# Substitutions in a minibinder against a bacterial mobilisation domain

A histidine sits partway along one of the target's helices, offering a ring that can both pack against a neighbour and form hydrogen bonds. Around it lies a mostly helical surface of mixed hydrophobic and polar residues. The target is a bacterial mobilisation domain-containing protein from Lachnospiraceae, and the binder is a 91-residue minibinder.

Target sequence: MKEYSKGIYVKFKPEEVEILHNRMKEVGVQNMSAYIRKMALNGYVIIPEWPDLNQVISLHSRISNNLNQYARKANETGKLYEEDITEIKKMHNEQTKFLKKILEAVMYLYEEDSKKKK

Starting binder: SLREELVEVYREIREESGEDIVRIVRRIVELADRIDNSGGIEALIYQNAFTGAIIELIIRMVSSPLTRRQRRLLYEFIKIALDIREEFLSQ

The predicted pose of the binder on its target:
């Protein structure tokens, strides 16, 4: 038999408790302590130390800004410029590189979790 | 096809996941359709929105309390979505 030996006290704001209950409902879990232990021990929290994700977000923001500029230029001139399209495609290709790295990292962690005893 | 595969996995996600995730997944499916039916700068704008929705879904997948089945479905969906994205970029 397993015994729980240590209490840990965590306070939540009222709106956070509602979010917690909704998440438990989505996965059909009724025992809050069990849910919290499972998520804390097996769940992932995105922390700013994930540089590939930060790169993807940064590239996405840059692409969005450039597209706004290119849309204005196209409306004013009636043209889409080949160098603008080429630049956007280059940034998308670089973004694809980081997206694939992120997805592979997530898959690796998912497979490692599947192999470990729980 | 990639479009049929995307919709097939979306339907499974719709039955297994909460409304917040389903909304993002549905938006990705809808944006793929809009890209297929658009051209020029409009298509490029939709392609960027498509990527943005994929990023949001990845963030939800790694930061949300999901079952193993829910995570597997999202991984499969994102993989297909990235393949579709590469198809768009190769044009």
């Amino acid at each position: 038999m397993k015994e729980y030996s240590k209490g840990i006290y965590v306070k939540f704001k009222p709106e956070e408790v509602e979010i917690l209950h909704n998440r438990m409902k989505e996965v059909g879990v009724q025992n809050m302590s069990a849910y919290i232990r499972k998520m804390a021990l097996n769940g992932y929290v995105i922390i700013p130390e994930w540089p590939d994700l930060n790169q993807v977000i940064s590239l996405h923001s840059r692409i969005s800004n450039n597209l706004n500029q290119y849309a204005r230029k196209a409306n004013e001139t009636g043209k889409l410029y080949e160098e603008d399209i080429t630049e956007i495609k280059k940034m998308h290709n670089e973004q694809t590189k980081f997206l694939k790295k992120i997805l592979e990292a997530v898959m690796y962690l998912y497979e490692e979790d599947s192999k470990k005893k729980k | 096809s990639l479009r049929e595969e995307l919709v097939e996995v979306y339907r499974e996600i719709r039955e297994e996941s909460g409304e917040d995730i389903v909304r993002i997944v549905r938006r990705i499916v809808e944006l793929a359709d809009r890209i297929d039916n658009s051209g020029g700068i409009e298509a490029l704008i939709y392609q960027n929105a498509f990527t943005g929705a994929i990023i949001e879904l990845i963030i939800r997948m790694v930061s949300s309390p999901l079952t193993r089945r829910q995570r597997r479905l999202l991984y499969e969906f994102i993989k297909i979505a990235l393949d579709i994205r590469e198809e768009f970029l190769s044009q």

Every structure and binding outcome here is computed rather than measured.

That histidine is target His60, and it initially meets Asn48, Thr51, Gly52 and Ile55 on the binder's third helix. The binder's fourth helix runs along the target from His92 to Ser114. Each mutant is compared with the parent sequence, meaning the best design so far, and substitutions carry forward only when a mutant becomes the new parent.

1. Q: p.Ile45Trp + p.Arg68Ala would impair recognition of the target. True? A: Not true; predicted recognition stays steady. In helix 3, Trp45 rests against target Leu67 and Asn68, where isoleucine only grazes Leu67. In helix 4, Ala68 gives up the contact with target Ser114, and elsewhere binder Gly52 loses its backbone hydrogen bond to target His60. Gains and losses may cancel.

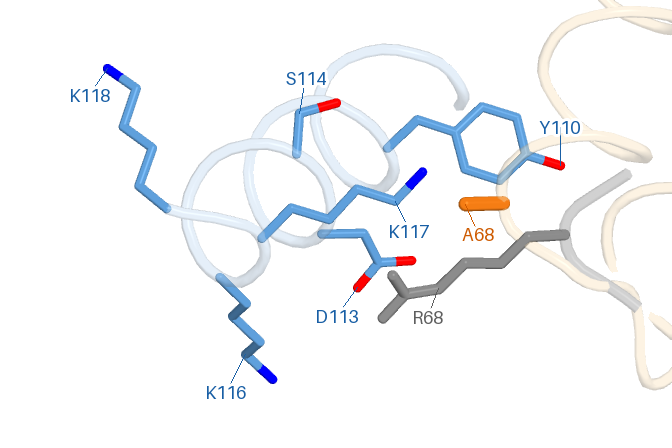
The p.Arg68Ala site near target Tyr110 and Ser114, with the old side chain gray, the new one orange and target residues blue. The close-ups each come from a single predicted structure, whose polar contacts are dashed; the discussion ignores those that don't recur across predictions.

2. Q: Is p.Glu19Met + p.Ile41Phe + p.Arg85Tyr an upgrade? A: No, more of a sidegrade in the prediction. In helix 3, Phe41 adds target Leu67 and Tyr70 to isoleucine's partners, Ala71 and Leu80. In helix 4, Tyr85 still hydrogen-bonds to target His92 but drops arginine's bonds to Gln95 and Thr96. Binder position 19, in helix 2, has no lasting contact either way.

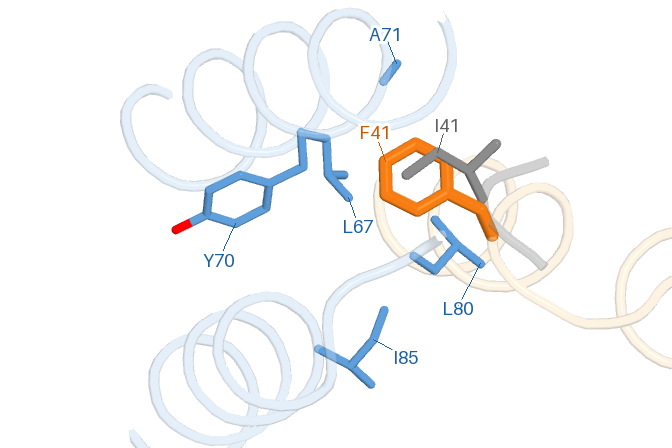
The p.Ile41Phe site with target Leu67, Tyr70, Ala71 and Leu80.

3. Q: Does p.Leu44Phe + p.Asn48Arg + p.Ser63Phe impair binding? A: Yes, predicted binding is impaired. All three lie in helix 3. Arg48 stays against target His60 and Ser64 but lacks asparagine's hydrogen bonds to them. Phe44 moves from target Leu67 to Ile85, Ile88 and Lys89, while binder position 63 remains peripheral. The missing bonds are a plausible cause, though no substitution is tested alone.

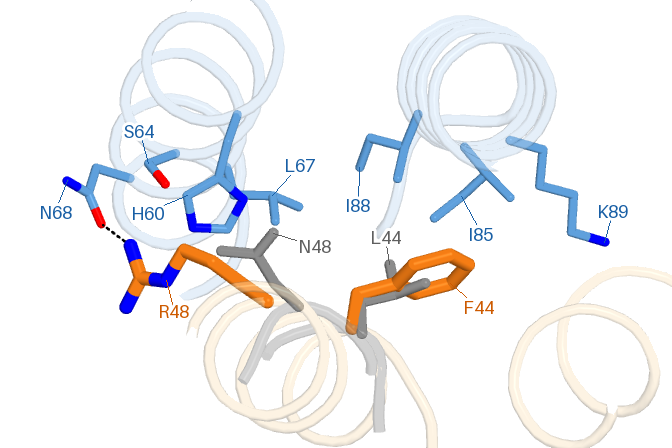
The p.Asn48Arg + p.Leu44Phe sites with target His60, Ser64, Leu67 and Ile88.

4. Q: Is the p.Ile41Leu + p.Asn48Asp mutant likely to gain or lose affinity? A: Likely neither; predicted affinity holds. Leu41 keeps isoleucine's contacts with target Ala71 and Leu80. Asp48 loses the backbone hydrogen bond to target His60 but retains the bond to Ser64, perhaps because aspartate matches asparagine in size and can accept a bond from a hydroxyl.

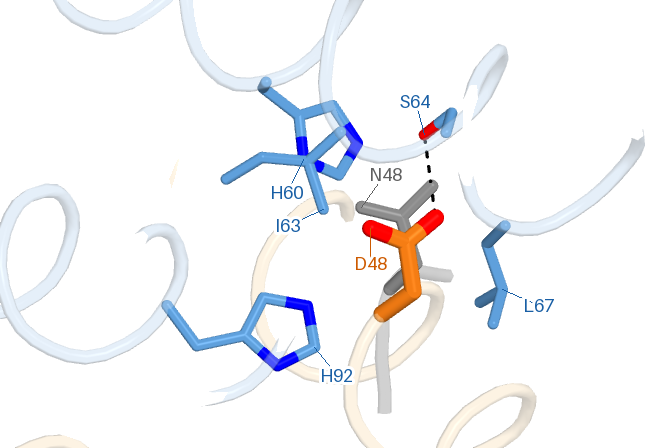
The p.Asn48Asp site with target His60, Ser64 and Leu67.

5. Q: Is p.Ser63His + p.Pro65Leu likely to make the binder stickier? A: No, binding is expected to be unchanged. In the loop after helix 3, Leu65 meets target Asn42, whereas proline lies against Tyr35 and Met39. His63, like serine, only brushes the target. This edge of the interface seems able to trade partners.

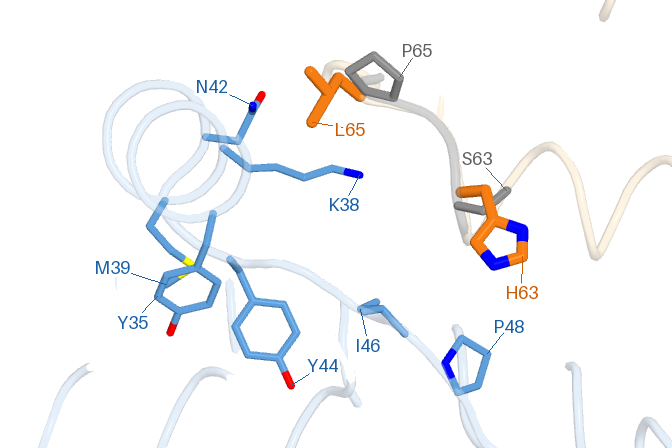
The p.Pro65Leu + p.Ser63His sites with target Tyr35, Met39, Asn42 and Pro48.

6. Q: What's p.Thr51Gln + p.Ile55Val + p.Glu86Asn likely to do to binding? A: Diminish it, the prediction says. In helix 3, Gln51 leaves target His60 to hydrogen-bond with Gln95, and the shorter Val55 keeps target Val56 but no longer reaches His60. The backbone bonds from binder Asn48 and Gly52 to that histidine also go. In helix 4, uncharged Asn86 forfeits the salt bridge to target Lys100. Any of these losses could contribute.

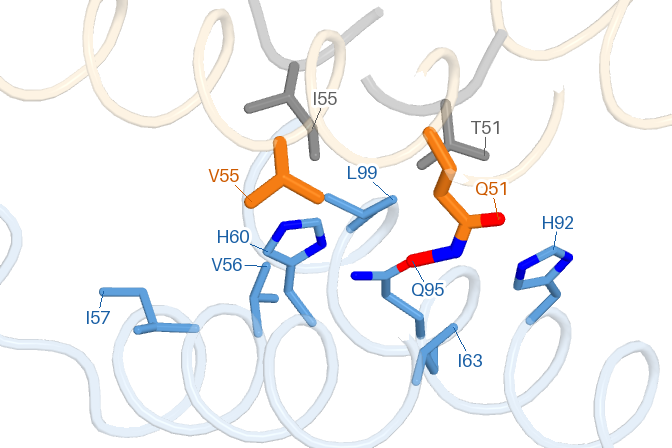
The p.Ile55Val + p.Thr51Gln sites with target Val56, His60 and Gln95.

7. Q: p.Glu19Arg + p.Leu89Phe would impair recognition. True? A: Not true; modelled recognition stays steady. Near the end of helix 4, Phe89 keeps leucine's contact with target His92 and adds Lys89, to no evident benefit. The charge reversal at binder position 19 creates no stable contact.

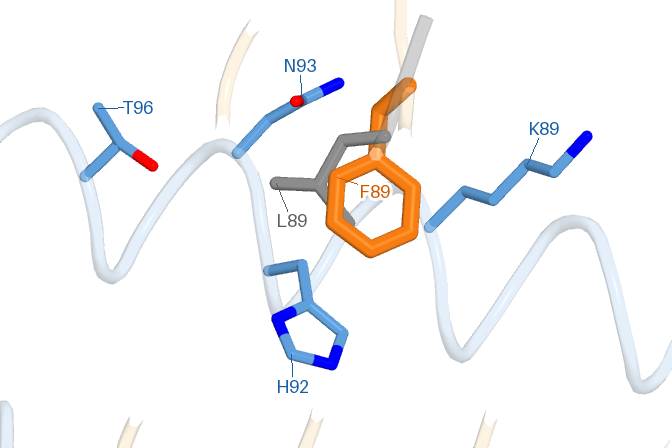
The p.Leu89Phe site with target Lys89, His92 and Asn93.

8. Q: Is p.Tyr75Phe + p.Glu86Tyr an upgrade? A: No, a predicted sidegrade. In helix 4, Phe75 covers target Leu103 and Met107 as tyrosine does, suggesting that the ring suffices in this parent. Tyr86 loses the salt bridge to target Lys100, so that loss alone seems unlikely to explain mutant 6.

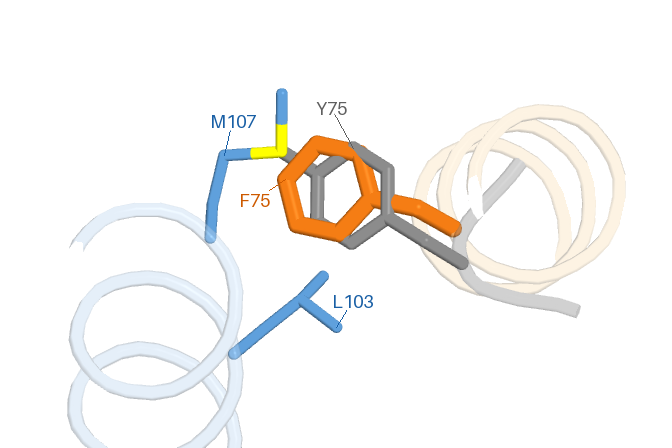
The p.Tyr75Phe site with target Leu103 and Met107.

9. Q: Does p.Ile41Glu + p.Ile78Leu + p.Arg85Leu impair binding? A: No; computed binding is left intact. Glu41 keeps target Leu80 and exchanges Ala71 for Tyr70, while Leu78, in helix 4, stays on target Leu103. Leu85 replaces arginine's hydrogen bonds to target His92, Gln95 and Thr96 with simple packing against Thr96. That polar network appears dispensable here.

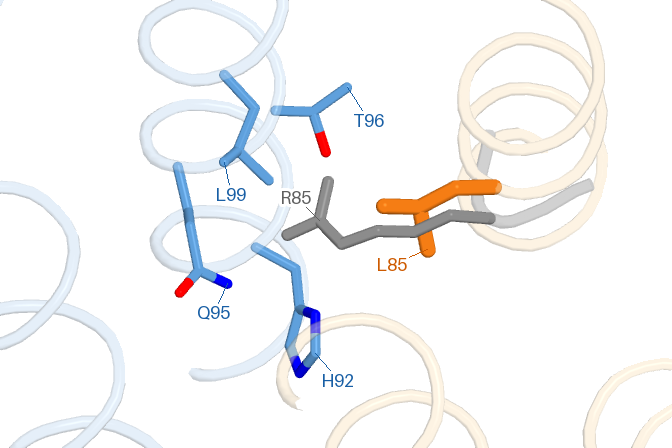
The p.Arg85Leu site with target His92, Gln95 and Thr96.

10. Q: Should p.Ser63Ile + p.Thr67Leu + p.Arg68Lys gain or lose affinity? A: Likely neither; affinity is expected to hold. Ile63 is as marginal as serine, Leu67 in the loop gains only a glancing touch on target Lys38, and Lys68 sits more loosely than arginine on target Ser114. The added hydrophobic side chains apparently find little to cover.

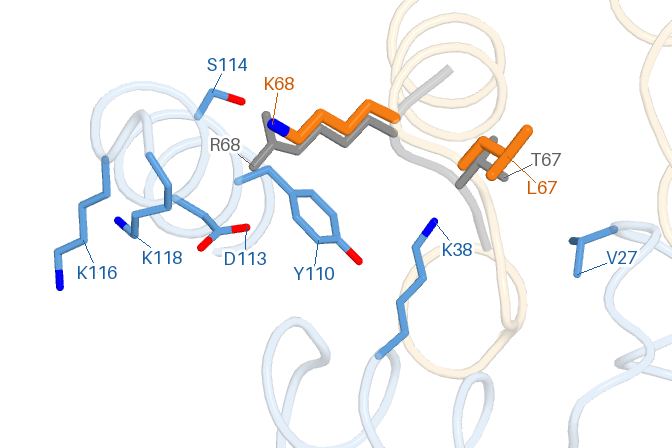
The p.Arg68Lys + p.Thr67Leu sites with target Lys38, Tyr110 and Ser114.

11. Q: Is p.Ile59Leu + p.Arg71Trp + p.Arg72Gln likely to make the binder stickier? A: No, predicted binding is about the same. Leu59 in helix 3 settles against target Leu53, and Trp71 in helix 4 against target Ile46 and Val106, where both predecessors make only faint contact. Gln72 loosens arginine's hold on target Tyr110. Extra packing need not improve a design overall.

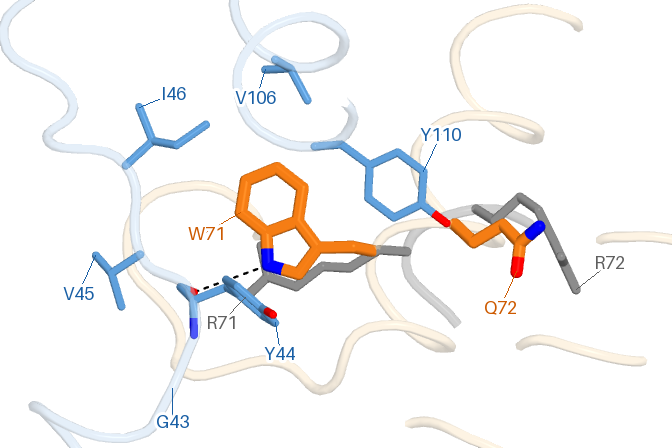
The p.Arg71Trp + p.Arg72Gln sites with target Ile46, Val106 and Tyr110.

12. Q: What's p.Gly18Pro + p.Ser63Thr + p.Glu86Asp likely to do to binding? A: Likely nothing, by the prediction. Binder loop position 18 stays out of the interface, and Thr63, like serine, merely skims target Tyr44. Asp86 is shorter than glutamate but keeps the charge and the salt bridge to target Lys100.

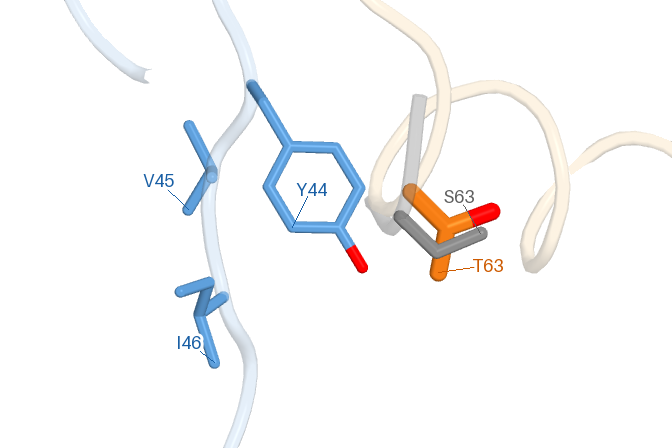
The p.Ser63Thr site with target Tyr44, Val45 and Ile46.

13. Q: p.Asn48Ile + p.Arg72Lys would impair recognition. True? A: True, recognition is predicted to suffer. The binder shifts, with Ile48 leaving target His60 and Ser64 for Ile88, His92 and Gln95. Binder Thr51, Gly52 and Ile55 also lose target His60, and Lys72 scarcely reaches target Tyr110. Together with mutants 3 and 4, this suggests that a short polar side chain at position 48 helps seat helix 3.

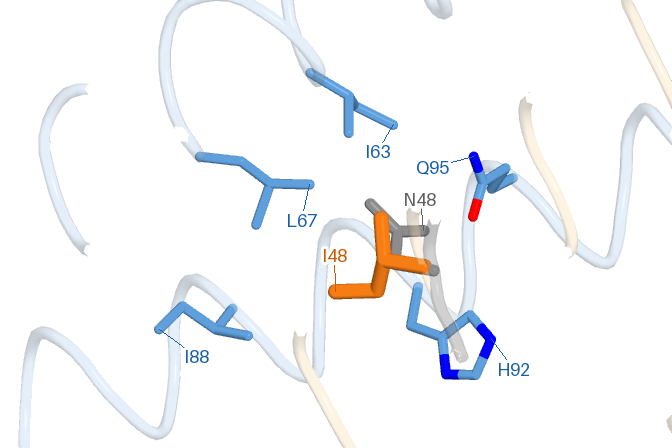
The p.Asn48Ile site with target Leu67, Ile88, His92 and Gln95, the parent overlaid on the mutant's pose.

14. Q: Is p.Ile41Phe + p.Pro65Arg + p.Ile78Arg an upgrade? A: No, a large predicted downgrade. The binder cannot be placed reliably, so there are no new contacts to interpret. Phe41 is tolerated in mutant 2, which casts suspicion on the arginines. Each puts charge where the parent meets hydrophobic surface: target Tyr35 and Met39 for binder position 65, and target Leu103 for position 78. Either or both may be responsible.

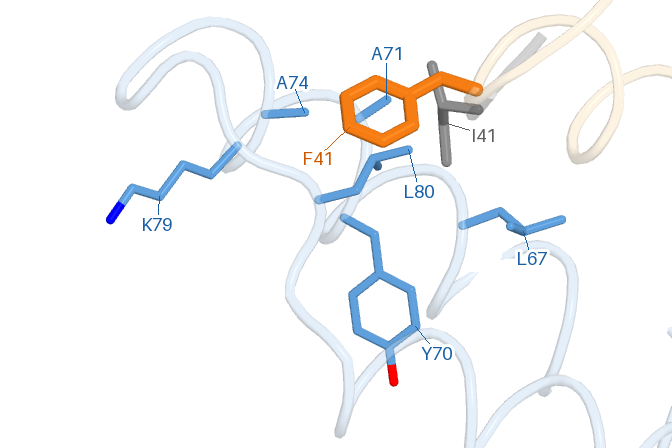
The p.Ile41Phe site with target Tyr70, Ala71 and Leu80, the mutant overlaid on the parent's pose.

15. Q: Does p.Thr51Leu + p.Met61Ile + p.Leu82Trp impair binding? A: Yes, modelled binding is impaired. Leu51 moves from target His60 to Gln95, and Ile61, in helix 3, loses methionine's contact with target Val106. In helix 4, Trp82 spreads beyond target Leu99 and Leu103 onto Thr96 and Lys100, while binder Glu86 loses its salt bridge. Crowding by tryptophan or the shorter reach of isoleucine might be the cost.

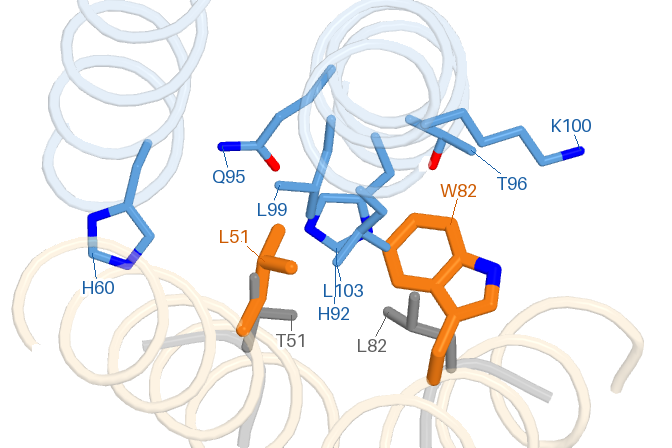
The p.Leu82Trp + p.Thr51Leu sites with target His60, Gln95, Leu99 and Lys100.

16. Q: Is the p.Ile41Leu + p.Ser63Thr + p.Ser64Ala mutant likely to gain or lose affinity? A: It is predicted to gain affinity, and becomes the parent sequence. Leu41 adds target Tyr70 to Ala71 and Leu80. Thr63 stays marginal, and binder loop position 64 has no lasting contact before or after. The contacts explain little, since Leu41 and Thr63 also occur in neutral mutants 4 and 12. Ala64 or the combination may matter.

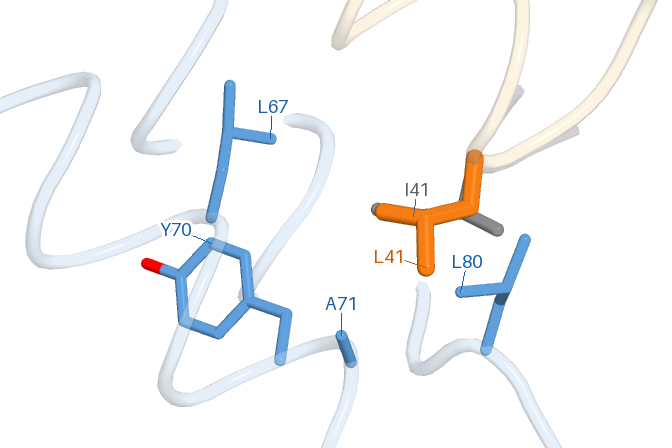
The p.Ile41Leu site with target Tyr70, Ala71 and Leu80.

17. Q: Is p.Thr51Gln + p.Ile78Ala likely to make the binder stickier? A: Yes, it is predicted to be stickier, and both substitutions join the parent sequence. Where threonine rests on target His60, Gln51 hydrogen-bonds to target Gln95, Thr96 and the His92 backbone, partly taking over from binder Arg85. The smaller Ala78 still touches target Leu103. Glutamine's long amide plausibly suits this polar patch, although mutant 6, where it bonds only to Gln95, suggests that context matters.

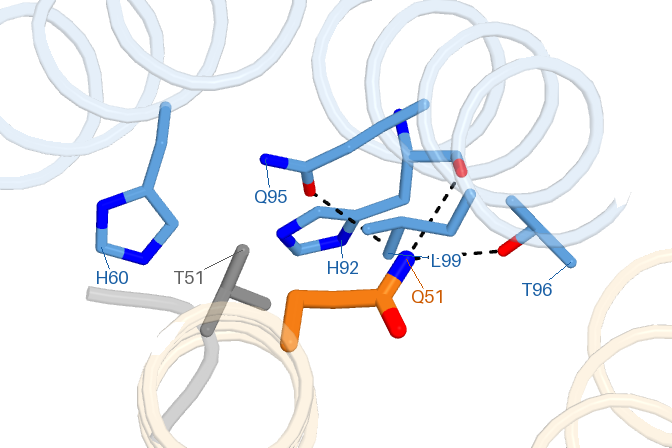
The p.Thr51Gln site with target His60, His92, Gln95 and Thr96.

18. Q: What's p.Val62Ile + p.Ala78Ile likely to do to binding? A: Likely nothing, as modelled. In helix 3, Ile62 keeps target Val106, trades Ile46 for Trp50 and gains a backbone hydrogen bond to Tyr110. Restored Ile78 touches target Leu103 as alanine does, hinting that the previous gain owes more to Gln51.

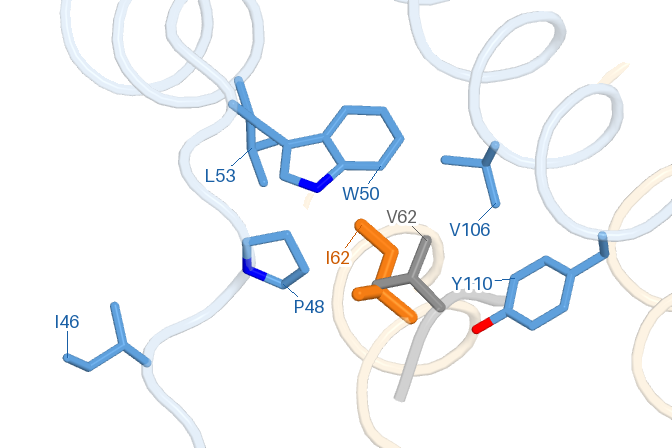
The p.Val62Ile site with target Ile46, Trp50, Val106 and Tyr110.

19. Q: p.Gln51Leu + p.Pro65Val would impair recognition. True? A: Not true; predicted recognition stays steady. Leu51 lies against target His92 and Gln95 without glutamine's hydrogen bonds, and Val65 lets go of target Met39. Binder Arg71 gains a salt bridge to target Asp113, which may compensate. Alternatively, filling the space beside target Gln95 may matter as much as bonding to it.

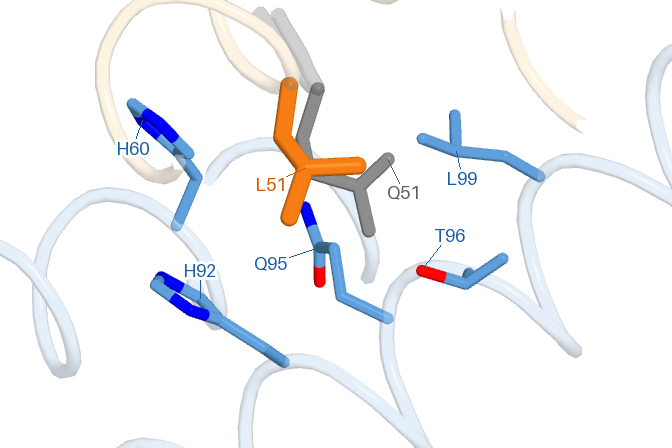
The p.Gln51Leu site with target His92, Gln95 and Thr96.

The best design is mutant 17, which carries p.Ile41Leu + p.Thr51Gln + p.Ser63Thr + p.Ser64Ala + p.Ile78Ala. It is predicted to be far better than the starting binder, and its interface is modelled with confidence.

Final binder: SLREELVEVYREIREESGEDIVRIVRRIVELADRIDNSGGLEALIYQNAFQGAIIELIIRMVTAPLTRRQRRLLYEFAKIALDIREEFLSQ

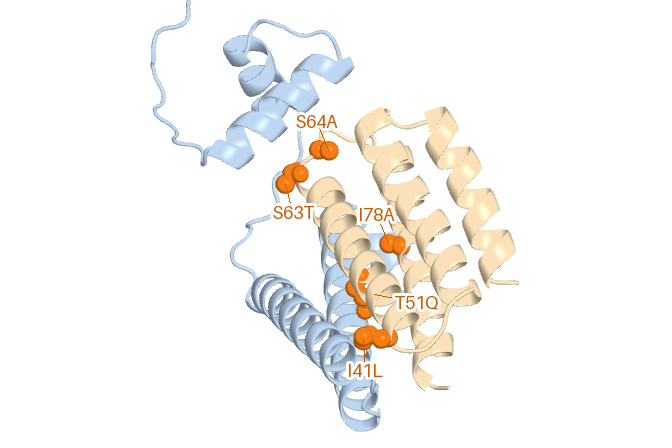
The whole final complex, with the target pale blue, the binder pale orange and side chains that differ from the start as orange spheres.

So what does this target want? Along binder helix 3, the predictions favor a short polar residue at position 48, asparagine or aspartate, bonding to target Ser64. Gly52 and Ile55 meet target His60, while Leu41 and Leu44 cover the hydrophobic patch around target Leu80, Ile85 and Ile88. At position 51, the best design uses glutamine to reach target His92, Gln95 and Thr96, although leucine can serve in a similar background.

Further along, the favored surface is largely hydrophobic. Binder Ile54, Ile58, Met61 and Val62, with Tyr75, Ala78 and Leu82 from helix 4, cover the target from Leu99 to Met107. Position 75 accepts either aromatic residue tried, and position 78 accepts alanine, leucine or isoleucine. The polar contacts of binder Arg85 and Glu86 appear replaceable.

The predictions argue against arginine or isoleucine at binder position 48, and most strongly against introducing arginines at 65 and 78 together. Valine at 55, isoleucine at 61 and tryptophan at 82 also deserve caution. Each warning is an inference from a mutant with several substitutions.